Engineer: The target is a type II toxin-antitoxin system toxin of the RelE/ParE family, from Bacillaceae, possibly just one domain of it. The binder is a 90-residue minibinder.

Target: MKVEWTETASNKLSEIKSELYSEQETAEYKVQLILEIEKTILQTGCLFPSRNYKNRNYVKVKPNIISYKYYPNKEIYLIVAFQHQRQNKRY

Starting binder: NEEISDEEFKEIKKTILKLAKEVRELIKEIKKGPKKHHKSKLGKRLKRIRKLIRKLKKLLKNVNVPQFKMYMELLSEMFKSAEKRWKAIA

What is the site like?

Analyst: It spans the target's opening strand, Lys2 to Trp5, and the helical surfaces from Glu7 to Ser14 and Glu23 to Glu38, mixing charged and nonpolar side chains. All structures and outcomes here are computed, not measured, with each mutation's effect inferred from how a structure prediction rates the interface.

Engineer: The starting binder is the reference. What does Arg24Lys do, in its first helix?

Analyst: The reference has no reliable placement on the target, so Arg24 has no known partners. Predicted binding is unchanged. This swap of positive residues leaves the placement uncertain.

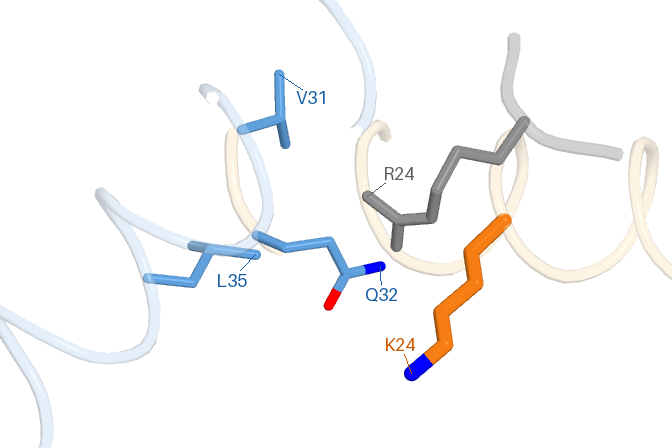
Binder mutation Arg24Lys near target Val31, Gln32 and Leu35, with the old side chain gray, the new one orange and target residues blue. These views use one predicted model apiece and draw its polar contacts as dashes; a bond that most other predictions lack is treated as absent in the text.

Engineer: And Leu74Lys, in the third helix?

Analyst: Leu74 likewise has no assignable contacts. Predicted binding is reduced. The variant also lacks a settled position, so contacts cannot say why.

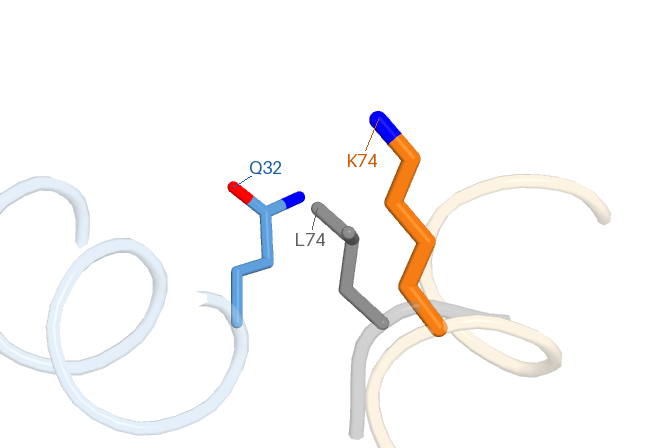
Binder mutation Leu74Lys near target Gln32, with the old binder laid onto the new pose.

Engineer: What about Ile27Lys, in the first helix?

Analyst: Ile27's partners are unknown too. The added charge leaves predicted binding about the same, and the docking unresolved.

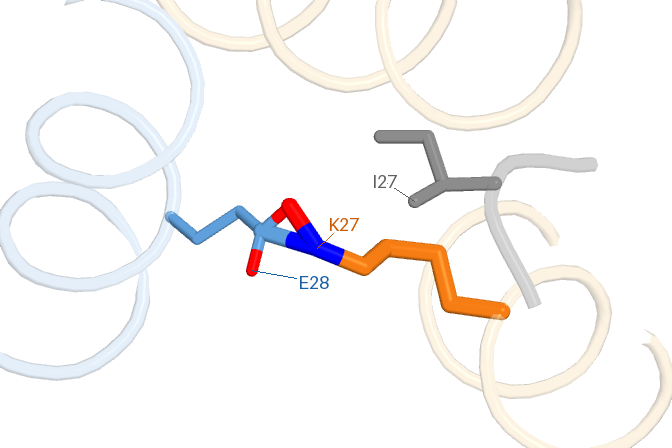
Binder mutation Ile27Lys near target Glu28.

Engineer: Phe9Glu, earlier in that helix?

Analyst: Phe9 has no dependable contacts to go on. Predicted binding is reduced, again without a trustworthy pose. Losing a large nonpolar group may matter, but that is a guess.

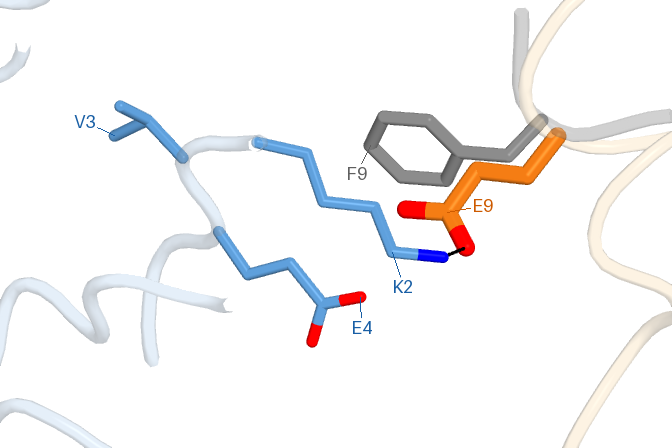
Binder mutation Phe9Glu near target Lys2, Val3 and Glu4.

Engineer: Tyr71Phe removes a hydroxyl in the third helix. What happens?

Analyst: Tyr71 has no established partners. Predicted binding is improved, and this variant becomes the reference. The binder now takes a defined position, with Phe71 against target Trp5 and Ile34. That nonpolar patch probably suits a plain ring better than a hydroxyl that is costly to bury.

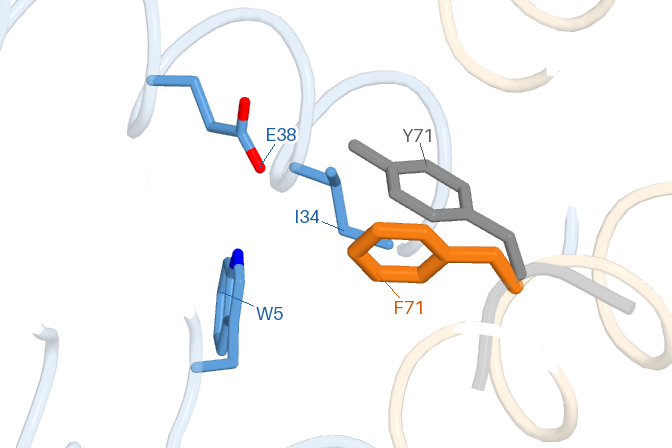
Binder mutation Tyr71Phe near target Trp5, Ile34 and Glu38.

Engineer: What about Gln67Thr, a turn away?

Analyst: Gln67 rests against target Trp5. Predicted binding is sharply reduced, and the placement becomes uncertain. Threonine is shorter and branches near the backbone, so it may neither reach as far nor suit the helix as well.

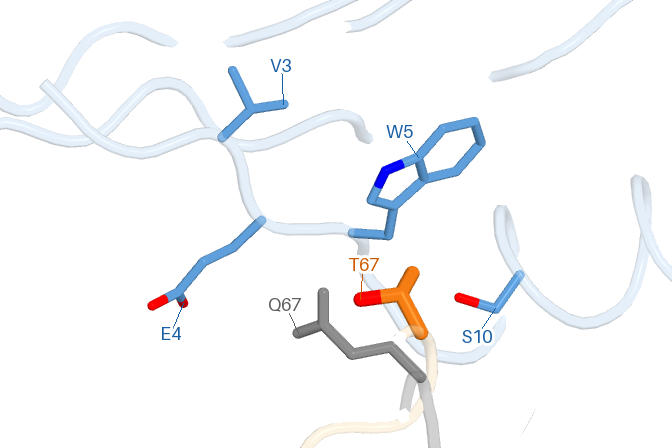
Binder mutation Gln67Thr near target Val3, Glu4, Trp5 and Ser10.

Engineer: Asp6Arg reverses a charge in the first helix. Does that matter?

Analyst: Asp6 only grazes target Lys2. Predicted binding is essentially unchanged, so the reference stays. Arg6 forms a salt bridge with target Glu4. With opposite charges close together on that strand, either sign can apparently find a partner.

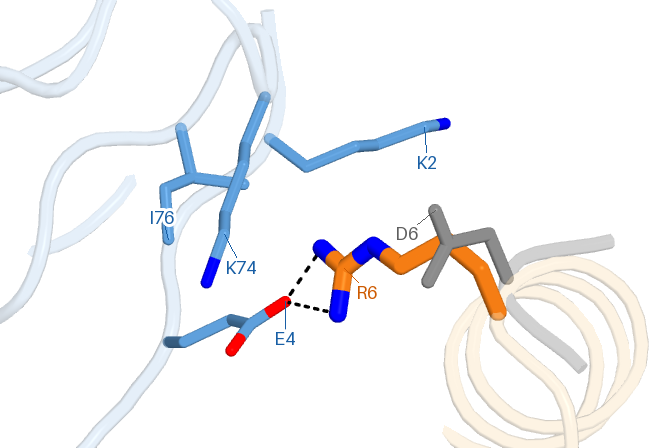
Binder mutation Asp6Arg near target Lys2 and Glu4.

Engineer: How do Ser81His and Lys84Asp fare together, late in the third helix?

Analyst: Ser81 touches target Gln24 and hydrogen-bonds to Glu28, while Lys84 has no consistent partner. The pair reduces predicted binding and leaves no reliable pose. Histidine may crowd the site, or aspartate may be repelled by the acidic surface. Their effects cannot be separated.

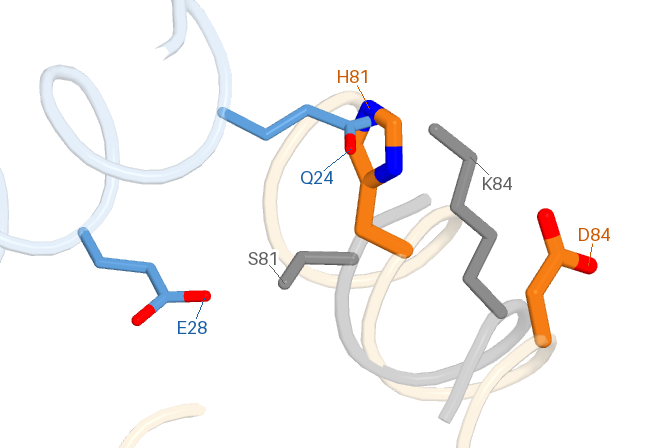
Binder mutations Ser81His and Lys84Asp near target Gln24 and Glu28, with the variant laid onto the earlier design's pose.

Engineer: And Lys31Arg, in the first helix?

Analyst: Lys31 makes a salt bridge with target Glu28. Predicted binding is reduced, and the docking is no longer clear. Arginine keeps the charge, so its broader tip may fit less well, though the contacts do not show this.

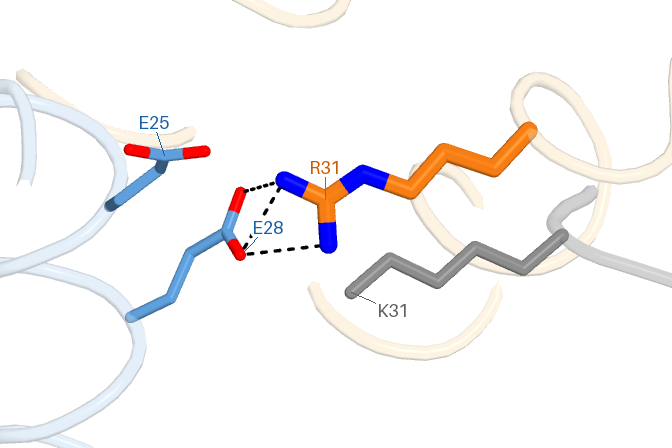
Binder mutation Lys31Arg near target Glu25 and Glu28.

Engineer: What does Lys84Asn do alone?

Analyst: Lys84 makes no lasting target contact. Predicted binding is reduced, with an uncertain placement. Both variants that remove this lysine fare worse, so it may offer long-range attraction or help stabilize the helix. Direct contacts give no explanation.

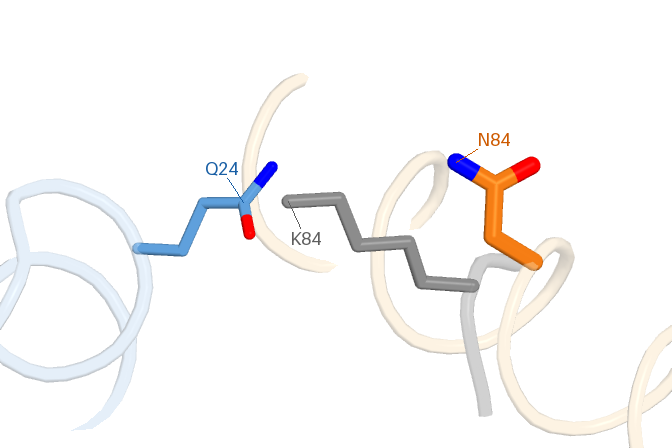
Binder mutation Lys84Asn near target Gln24, with the variant laid onto the earlier design's pose.

Engineer: What about Leu74Tyr?

Analyst: In this reference, Leu74 sits against target Ala27, Lys30 and Val31. Predicted binding is greatly reduced, and the defined pose is lost. The space against that helix is probably too tight for a large ring.

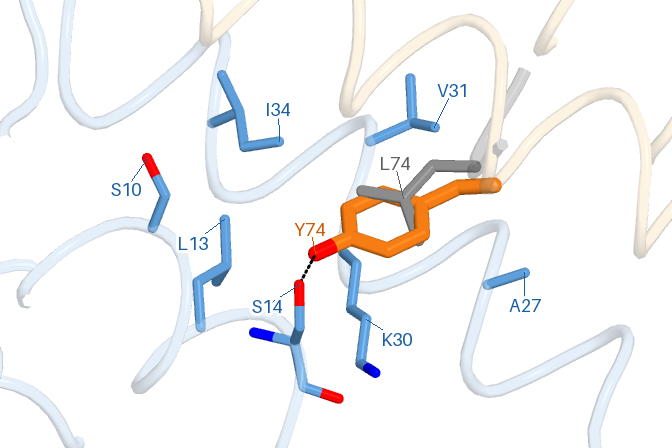
Binder mutation Leu74Tyr near target Ala27, Lys30, Val31 and Ile34.

Engineer: And Lys13Arg, in the first helix?

Analyst: Lys13 hydrogen-bonds to the backbone of target Val3 and forms a salt bridge with Glu38. Predicted binding is improved, making this the reference. Arg13 keeps only the salt bridge. Binder Leu17, Ile27 and Pro66 gain contact with target Leu35, Gln24 and Thr6, respectively, while Lys31 loses target Glu28 and Met78 loses target Val31. The benefit may come from this resettling of the interface.

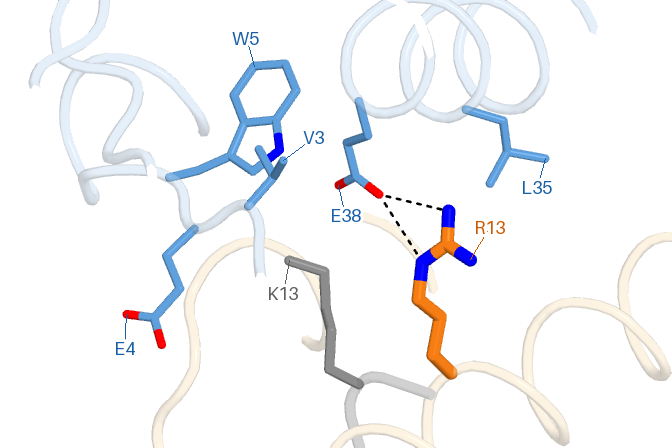
Binder mutation Lys13Arg near target Val3, Leu35 and Glu38.

Engineer: Ala20Ile, further along that helix?

Analyst: Ala20 just brushes target Val31. The mutation improves predicted binding and is carried forward. Ile20 packs against that valine, probably filling nonpolar space that alanine leaves open.

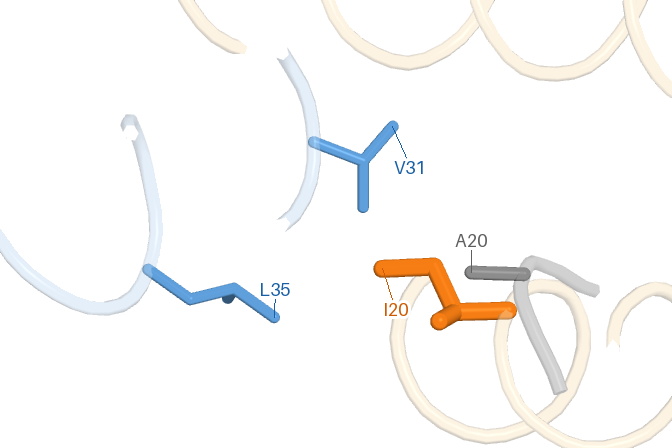
Binder mutation Ala20Ile near target Val31 and Leu35.

Engineer: What about Gly33His, in the loop after it?

Analyst: Gly33 has no regular contact with the target. Predicted binding is improved, and the reference takes this mutation too. His33 has no steady partner either. Elsewhere, binder Arg24 meets target Glu28 and Gln67 hydrogen-bonds to target Glu38, while binder Ile27, Phe71 and Met78 lose target Glu28, Leu35 and Ala27, respectively. A less flexible loop might shift the helices, but the contacts leave the cause unclear.

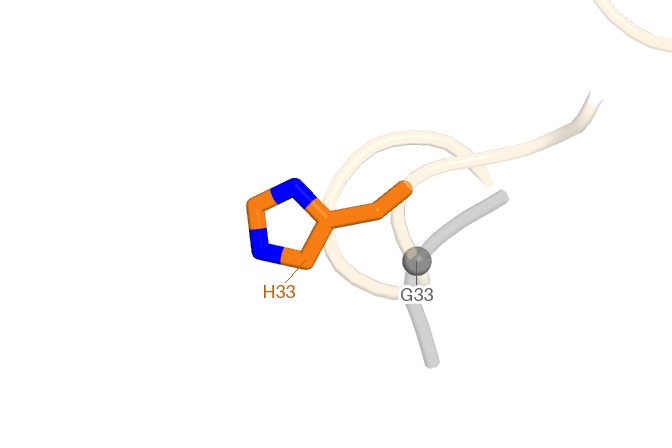
Binder mutation Gly33His, with no target residue close enough to be drawn.

Engineer: And Pro66Phe, at the start of the third helix?

Analyst: Pro66 lies against target Trp5, Thr6 and Glu7. Predicted binding is reduced by a large margin. The binder docks differently, with Phe66 on target Trp5, Ser10, Leu13 and Ile34. The bulky ring may force a poorer overall fit, and proline's help in starting the helix is lost.

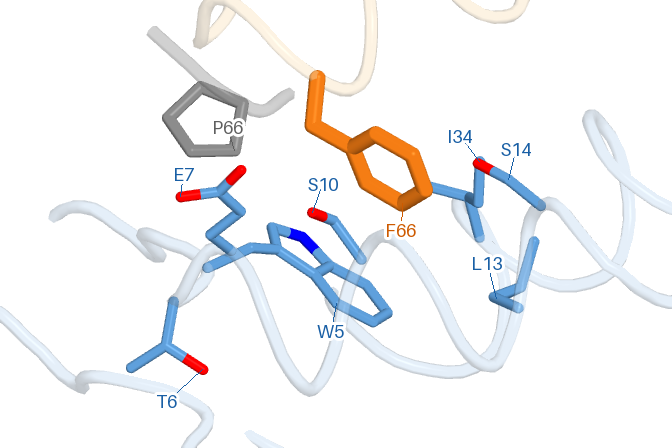
Binder mutation Pro66Phe near target Trp5, Ser10, Leu13 and Ile34.

Engineer: How do Leu74Asn and Glu77Val fare together, in that same helix?

Analyst: Leu74 touches target Ala27, Lys30 and Val31. Glu77 touches target Glu23 and Ala27, bringing two negative charges close. Predicted binding is improved, and both mutations join the reference.

Asn74 keeps Ala27 and Lys30, and Val77 keeps its predecessor's partners without the charge. Binder Phe71 gains target Val31 and Leu35, and Met78 regains target Ala27, while binder Leu17, Arg24 and Pro66 lose target Leu35, Glu28 and Thr6, respectively. Relieving repulsion may help, as may a compact residue at 74, where the longer lysine and tyrosine both fare worse. Neither mutation can be credited alone.

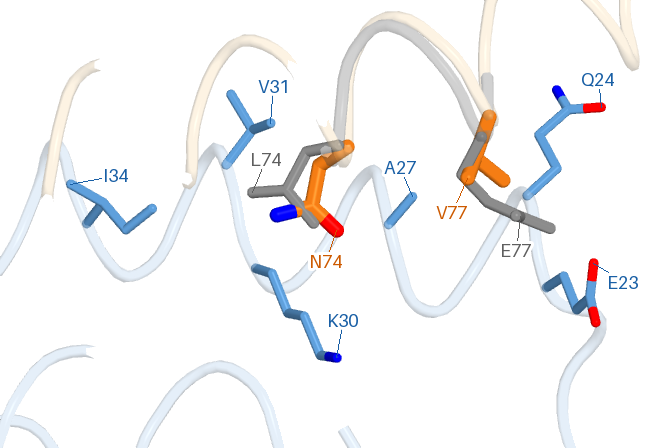
Binder mutations Leu74Asn and Glu77Val near target Glu23, Ala27, Lys30 and Val31.

Engineer: Which design is best overall?

Analyst: This last reference, carrying Lys13Arg, Ala20Ile, Gly33His, Tyr71Phe, Leu74Asn and Glu77Val. Its predicted binding is far better than the starting binder's, and its interface is confidently modelled.

Final binder: NEEISDEEFKEIRKTILKLIKEVRELIKEIKKHPKKHHKSKLGKRLKRIRKLIRKLKKLLKNVNVPQFKMFMENLSVMFKSAEKRWKAIA

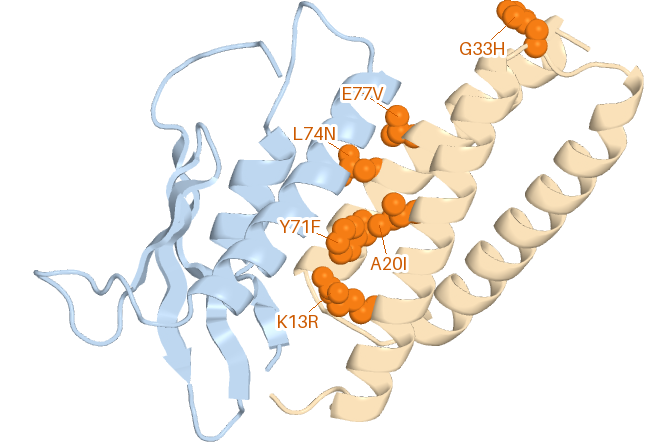
The whole final complex, with the target pale blue, the binder pale orange and side chains that differ from the start as orange spheres.

Engineer: What does this target want from a binder?

Analyst: The predictions favor a nonpolar center with polar edges. Binder Met70 covers target Trp5, Ser10, Leu13 and Ile34. Phe71 covers target Val31, Ile34 and Leu35, with Ile20 also on Val31 and Leu35. Beside target Trp5, they favor compact Pro66 and the longer Gln67, which hydrogen-bonds to the backbone of target Val3.

Around target Ala27, modest uncharged side chains are favored: binder Asn74 and Val77, supported only as a pair, alongside Met78. At the edges, binder Ser81 hydrogen-bonds to target Gln24, Arg13 pairs with target Glu38, and Asp6 and Phe9 meet target Lys2. The predictions also favor binder His33, Lys31 and Lys84, though none has a steady contact in the final model.

They disfavor large rings at binder positions 66 and 74, lysine at 74, a hydroxyl on the ring at 71, threonine at 67 and glutamate at 9. Negative charge facing target Glu23 is probably also best avoided.